# Shaping a nanobody against an Acidianus HTH protein

The target, an HTH domain-containing protein from Acidianus (possibly just one domain of it): MRSVEKKVKFPDGREVDVFTIFKFVYGLSDSELEILKLLISTKGKLSAEDIASSLNISRNTVTKPINLLLSKGLVLRDKEKGKANGRPRLIYFATPDIYSKMLTDLQSIVNDSLKEISKIRKNT

The starting binder, a nanobody: QVQLQESGGGLVQAGGSLRLSCAASGSISDSDPAGWYRQAPGKQREFVAISQYDRIFYAGSVKGRFTISRDNAKNTVYLQMNSLEPEDTAVYYCNVLIDDRFYWGQGTQVTVSA

A model of the two together, with the target as the first chain:
Amino acid sequence: MRSVEKKVKFPDGREVDVFTIFKFVYGLSDSELEILKLLISTKGKLSAEDIASSLNISRNTVTKPINLLLSKGLVLRDKEKGKANGRPRLIYFATPDIYSKMLTDLQSIVNDSLKEISKIRKNT
Amino acid sequence: QVQLQESGGGLVQAGGSLRLSCAASGSISDSDPAGWYRQAPGKQREFVAISQYDRIFYAGSVKGRFTISRDNAKNTVYLQMNSLEPEDTAVYYCNVLIDDRFYWGQGTQVTVSA
């Protein structure tokens, strides 16, 4: 089994893939999450064409999700080096130590949520 | 093979400022992602900031107080930390991704007293 989805158990008994939590944290679509998961698992740099091929979708449907991931600091980009024809492509990769970023962002949201709930309780 | 060395840590009172430096033994460019992370005893490593080209991202808890910058001519990455709080106490690590390899420093201790 390659990457096994990790589950989090909710109070109602549902088991949810941990990456689904981060759809909510970052406001991601399913396609944006799948691209992020691909880049994390690849541990390398992929062009938009490589991403599209790996997910079996058109190149045209990859650009907007990639730009969203870039704008949220979940993905970075570079220019492909060493091309003989001198036409570098853009290549994308997951932000270094992405799990540290994901944990930090989640913890911040949880802490803020607990503070707000505490304020509500004190006012009742 | 690139080595990173952090400096600038120390003891400071709450509300104070520190500037951390991360000197690289090799060349770094704008395309090389550079970042800062921190770890307090008994806690997981926390993301603080990352820079690549003109893109800069901060953890919510430090945004507005910390500023990452770089001087590629000196192969150095900086973290300016203002309005420090006791919760900022940690060992701070820099990280740079060069030619698909992650390089980490040994860390510098920052201690913020109340």

The site spans the target's helical residues L70 to K72, S100, K101, T104 and S108, strand residues including L76 to E80 and F93, and loop residues including K45, G73, K81, P96 and D97. The binder meets it with its framework and its CDR loops. Numbering is sequential along each chain, with no antibody scheme applied.

The structures are computed models, so every effect on binding is a prediction too. Each round changes the binder and compares it with the baseline, the best design up to that point.

## The loops facing L76, R77 and F93

Q: Round 1 is R55Q/L97I. R55 in CDR2 lies against target R77, a like charge, and L97 in CDR3 rests on target F93. What happens?

A: The variant scores far below the baseline and has no reliable modelled position on the target. Removing a like charge sounds attractive, but any benefit is outweighed, and either change could be responsible.

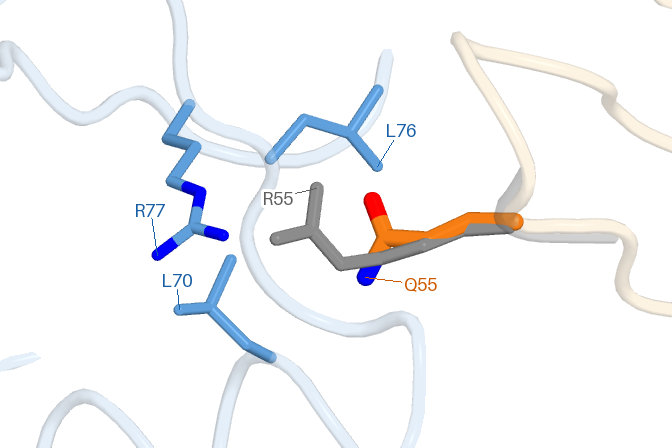
R55Q overlaid on the baseline pose near L70, L76 and R77; close-ups show the old side chain in gray, the new in orange and target residues in blue. In every panel, a dashed line is a polar contact in that particular model; the text follows the consensus of the predictions, so the two can differ.

Q: Round 2 tries Q52M/F102L. Q52 in CDR2 contacts target L76 and hydrogen-bonds to target R77's backbone, while F102 in CDR3 sits on target P96. How does the pair fare?

A: It brings a large predicted loss, with no trustworthy pose. Methionine cannot replace the amide's hydrogen bond, a plausible cause, though F102L may contribute.

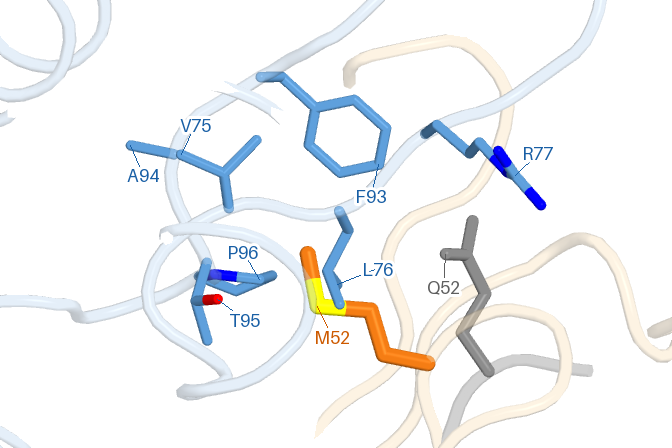
Q52M overlaid on the baseline pose, with target L76, R77 and F93.

Q: In CDR1, S31 grazes target D78, and P33 lies on target L76 and F93. What does S31G/P33D do in round 3?

A: Predicted affinity is much lower, and the placement is uncertain. Aspartate would put a charge against hydrophobic side chains, and both changes may loosen the loop.

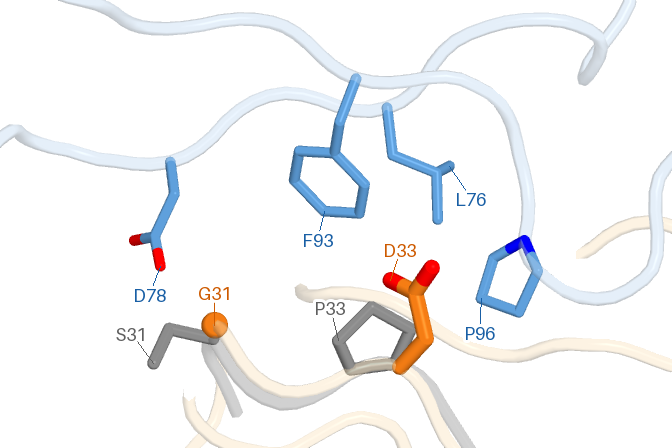
S31G/P33D overlaid on the baseline pose, with target L76, D78 and F93.

Q: Round 4 makes S29T/R55L. S29 in CDR1 has no lasting target contact, and R55 leans on target R77. What is the effect?

A: The pair is predicted to be very harmful and yields no dependable pose. R55L is the likelier cause, since only that position touches the target.

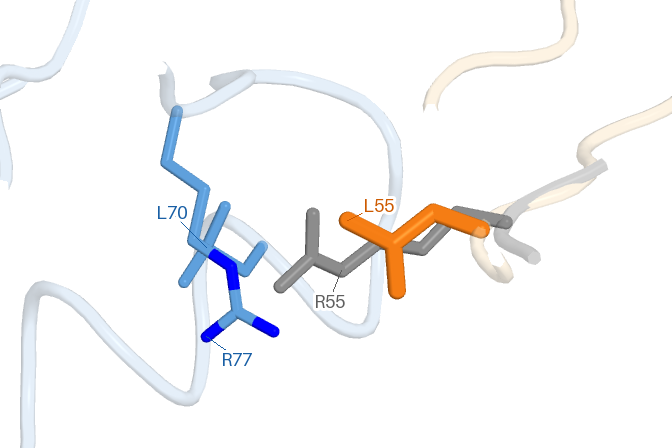
R55L with target L70 and R77.

Q: Round 5, P33M/R55E, replaces the proline on target L76 and F93 and reverses the charge beside target R77. Where does it land?

A: It scores far below the baseline, without a settled pose. Glutamate could in principle pair with R77, but any such benefit fails to offset losing the proline, the arginine or both.

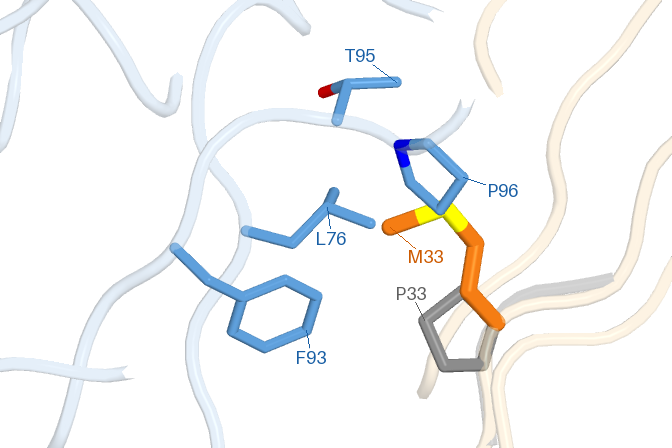
P33M overlaid on the baseline pose, with target L76, F93 and P96.

Q: Round 6 is S31I/R55E, at the light contact with target D78 and the contact with target R77. What follows?

A: The predicted loss is large, and the pose is unresolved. Charge reversal fails even with P33 intact, which suggests R55 offers more than its charge implies, although S31I is not cleared.

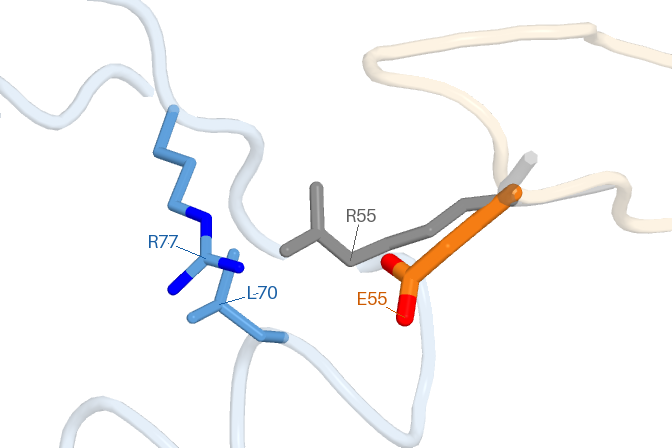
R55E overlaid on the baseline pose, with target L70 and R77.

## The CDR2 edge beside R77 and D78

Q: Y53 only brushes target R77 and D78. What does Y53L do in round 7?

A: Predicted affinity is far lower, with no reliable placement. Such faint contacts do not explain the result; tyrosine may help shape CDR2.

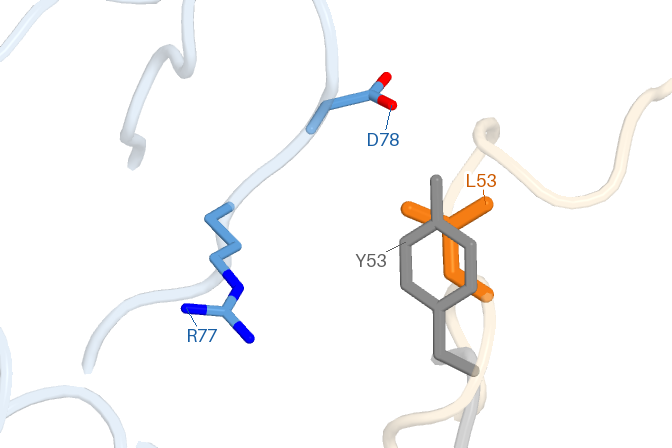
Y53L with target R77 and D78.

Q: Round 8, Y53F, removes just the hydroxyl from that lightly touching residue. How does it compare?

A: It scores below the baseline, by less than Y53L, and its pose is also uncertain. The ring and the hydroxyl both seem to matter, perhaps because they suit this charged edge of the target.

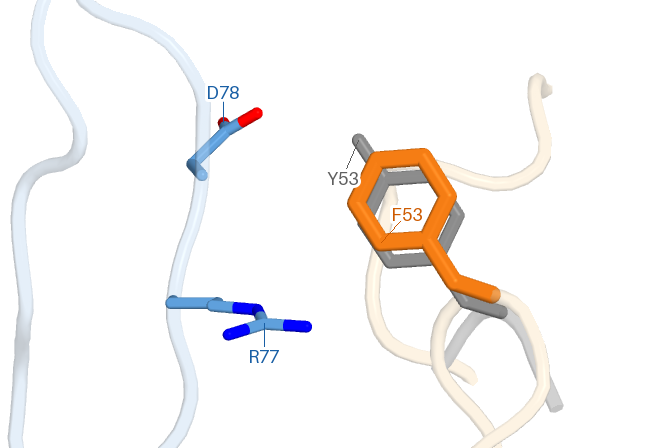
Y53F with target R77 and D78.

## Around P96 and R77

Q: Round 9 combines R55Y/F102K, replacing the residues that rest on target R77 and P96, respectively. What results?

A: The combination is predicted to be strongly harmful, and no convincing pose emerges. A charged lysine may sit poorly on proline, but losing R55 is an equally plausible cause.

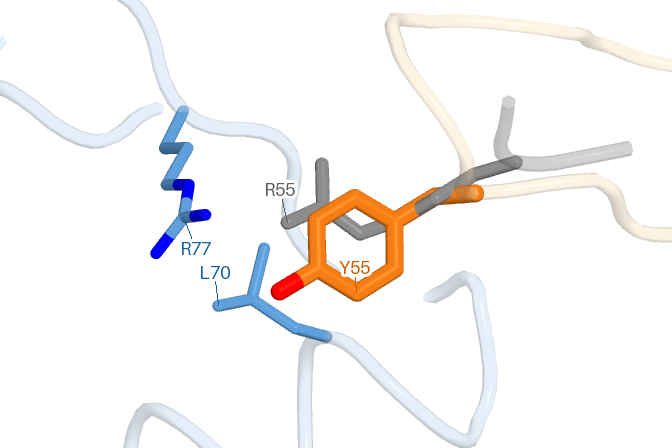
R55Y with target L70 and R77.

Q: N95, at the base of CDR3, just reaches target P96. What comes of N95M in round 10?

A: It gives a predicted gain and becomes the baseline. M95 now packs against P96. A longer, nonpolar side chain probably covers the proline ring better than a short amide does.

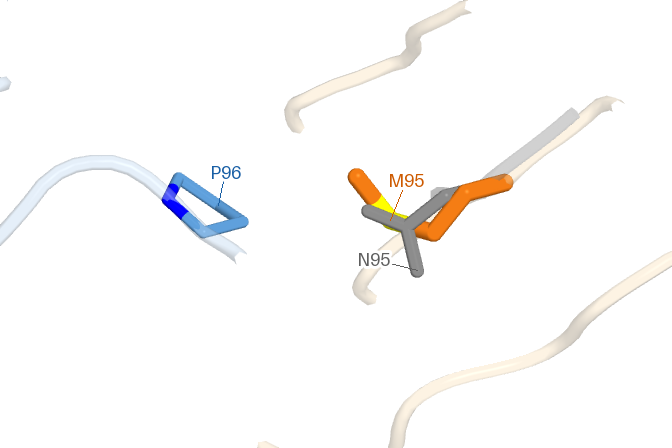
N95M with target P96.

Q: In this baseline, L97 skims target F93 and P96, while F102 lies on P96. How does L97V/F102Q fare in round 11?

A: It scores above the baseline, and both changes are carried forward. V97 settles on target P96, while Q102 only grazes it and target D97. Binder W104 gains contact with target D97, and binder F47 loses its backbone hydrogen bond to target S100.

Smaller side chains may let CDR3 seat better around M95, though neither change is isolated. The losses in rounds 1, 2 and 9 evidently did not make these positions untouchable.

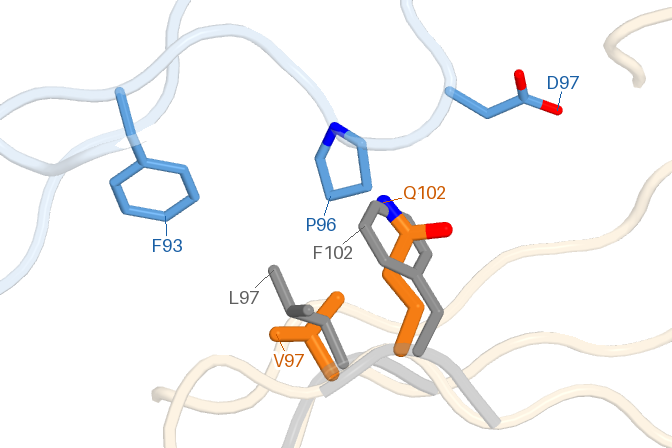
L97V/F102Q with target F93, P96 and D97.

## Along the target from S71 to K81

Q: Round 12 is Q52N/D100G. Q52 contacts target L76 and bonds to target R77's backbone, and D100 in CDR3 forms a salt bridge with target K45. What is the outcome?

A: Predicted affinity is higher, making this the new baseline. N52 keeps glutamine's contacts, while G100 gives up the salt bridge and makes a backbone hydrogen bond to target D78.

CDR1 engages the same strand: S31 meets target K79, and P33 and the like-charged D32 come close to target D78. In exchange, binder P33 leaves target P96, binder Y37 leaves target S100, and binder F47 loses its backbone bond to target T104. A shorter amide and a flexible glycine may together let the loops approach the strand.

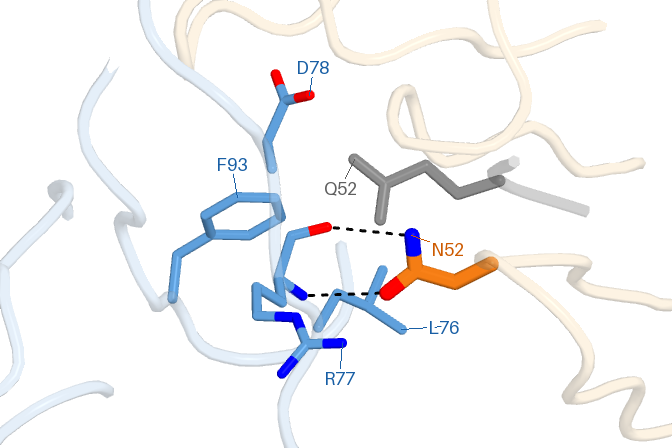
Q52N with target L76, R77, D78 and F93.

Q: F57 in CDR2 covers target S71, K72 and G73, while I98 in CDR3 barely reaches target D78. What does round 13, F57S/I98K, bring?

A: It brings a predicted loss. S57 hydrogen-bonds to target K101 but abandons the ring's contacts, and K98 forms no salt bridge with D78. Binder F47 and V97 gain packing, but P33 slips off target F93 and D99 loses its bond to target K81's backbone. Losing the broad aromatic surface is the likeliest cost.

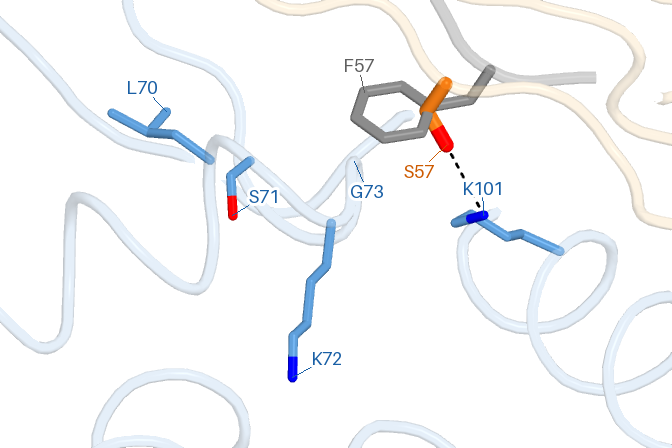
F57S with target S71, K72, G73 and K101.

Q: P33 now rests on target L76, D78 and F93. What happens with P33Q in round 14?

A: It scores far below the baseline and cannot be placed reliably. This change stands alone, so it ties a loss directly to the proline. As rounds 3 and 5 suggested, a compact, rigid ring seems to suit this hydrophobic patch.

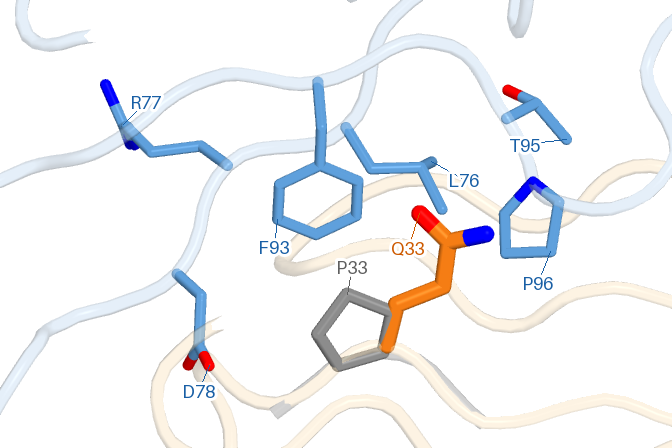
P33Q overlaid on the baseline pose, with target L76, D78 and F93.

## The flanks near T104 and L76

Q: A59 in CDR2 makes glancing contact with target T104. What does A59G do in round 15?

A: It is predicted to be harmless but no better, so A59 stays. G59 still grazes T104. Binder R45 gains packing on target D97, while binder F47 loses the backbone bond to target S100 that it makes in this baseline. The methyl group appears to contribute little.

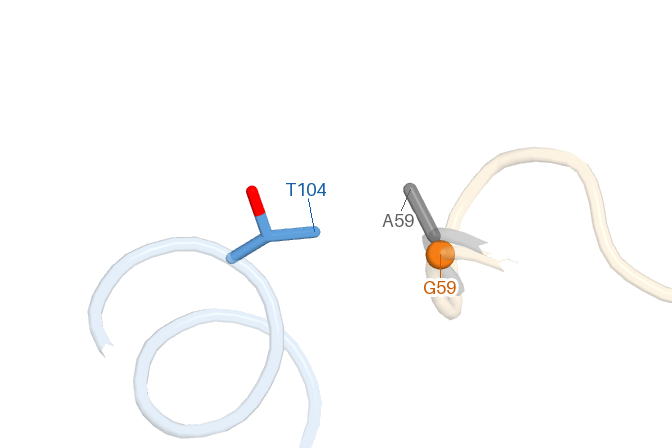
A59G with target T104.

Q: Round 16 tries I50Y/I98L. I50 in CDR2 sits on target L76, and I98 brushes target D78. How does it score?

A: It falls far below the baseline, with no dependable pose. Tyrosine may be too bulky for the space over L76, although I98L could share the blame.

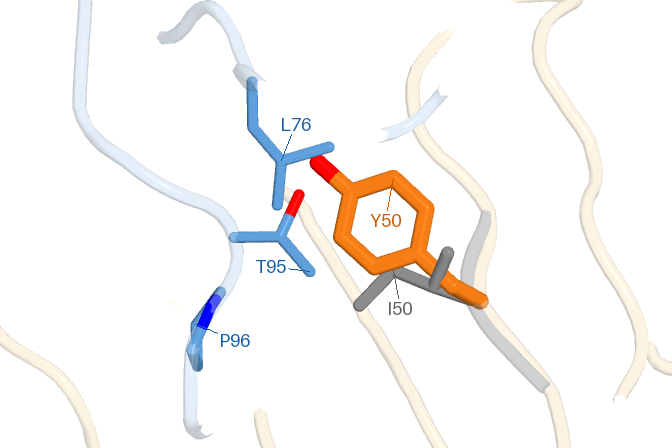
I50Y overlaid on the baseline pose, with target L76, T95 and P96.

## Around D78 and K72

Q: The backbone of D99 in CDR3 hydrogen-bonds to target K45 and D78, and its side chain lies on target K81 and bonds to that residue's backbone. What does D99Q do in round 17?

A: Predicted affinity is about the same, and D99 is kept. Q99 retains the bonds to K45 and D78 but loses the K81 contacts, suggesting that the backbone does most of the work here.

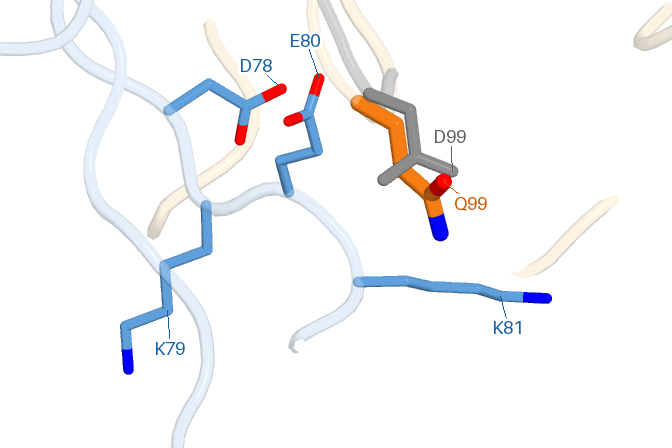
D99Q with target D78, K79, E80 and K81.

Q: D32 in CDR1 sits near target D78, another negative charge. What follows from D32M in round 18?

A: The change is predicted to be harmful. M32 hardly touches D78, and binder D99 now lies near that charge instead. Binder S31 leaves target K79, and D99 loses its bond to target K81's backbone. D32 may hold the loops in an arrangement worth more than the repulsion costs.

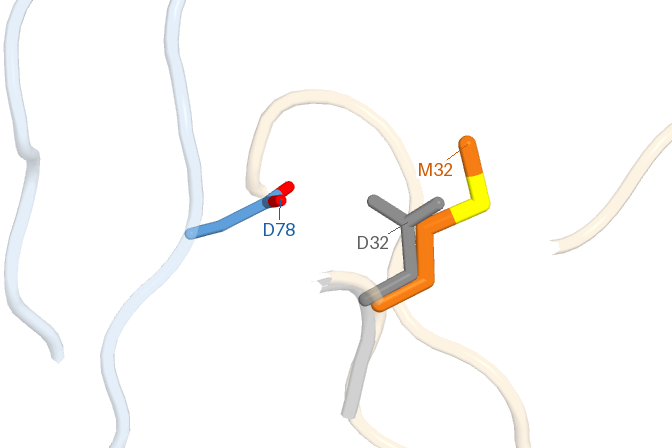
D32M with target D78.

Q: Round 19 is R55S/F57Y. R55 now packs against target L70, and F57 covers target S71, K72 and G73. What is the result?

A: There is a large predicted loss. S55 scarcely reaches L70, and Y57 keeps K72 and G73 but not S71. Some contacts appear elsewhere, but binder P33 leaves target F93 and binder F47 loses its bond to target S100. Shortening R55 probably removes useful packing, though F57Y may add to the damage.

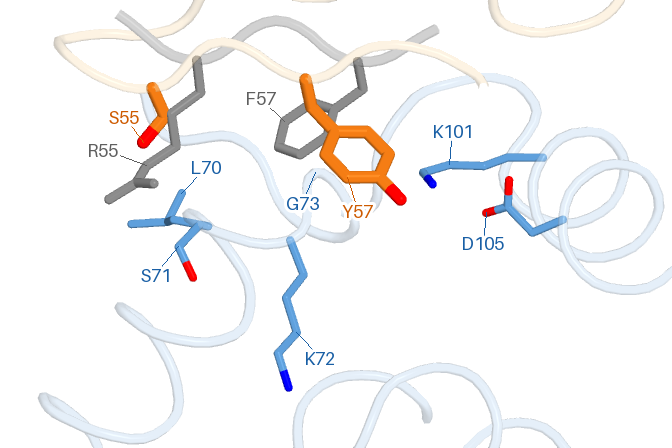
R55S/F57Y with target L70, S71, K72 and G73.

## What this target wants

The best design comes from round 12 and carries Q52N/N95M/L97V/D100G/F102Q: QVQLQESGGGLVQAGGSLRLSCAASGSISDSDPAGWYRQAPGKQREFVAISNYDRIFYAGSVKGRFTISRDNAKNTVYLQMNSLEPEDTAVYYCMVVIDGRQYWGQGTQVTVSA

Its predicted affinity is far higher than the starting binder's, and its interface is modelled with confidence.

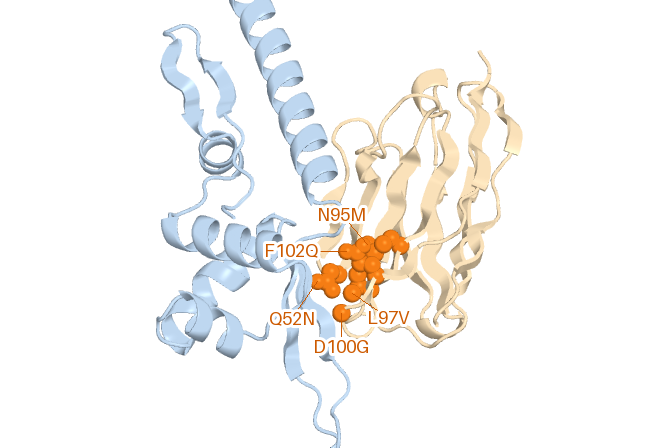
The final complex, with the target pale blue, the binder pale orange and side chains that differ from the start as orange spheres.

The predictions favor well-fitted nonpolar cover for the target's L76, F93 and P96. In the final model, binder P33 and I50 lie on L76, P33 and V97 on F93, and M95 on P96, with Q102 alongside. P33 and M95 have the clearest support, from changes made alone.

Along the target's R77 and D78, they favor backbone-directed hydrogen bonding, with a short amide at binder position 52 and glycine at 100, introduced together. They also favor keeping the binder's Y53 against target R77, long R55 against target L70, and aromatic F57 over target S71 to G73. The binder's framework residues Y37, R45, E46 and F47, never changed here, hold the target from P96 to T104. Binder positions 59 and 99 tolerate the substitutions tried.

The predictions argue against replacing binder P33 or Y53 and, less cleanly, against added bulk at 50 or a small side chain at 57. Avoid judging by charge alone: removing D32 scores lower, as does every pair that replaces R55, while the best design gives up the D100 salt bridge.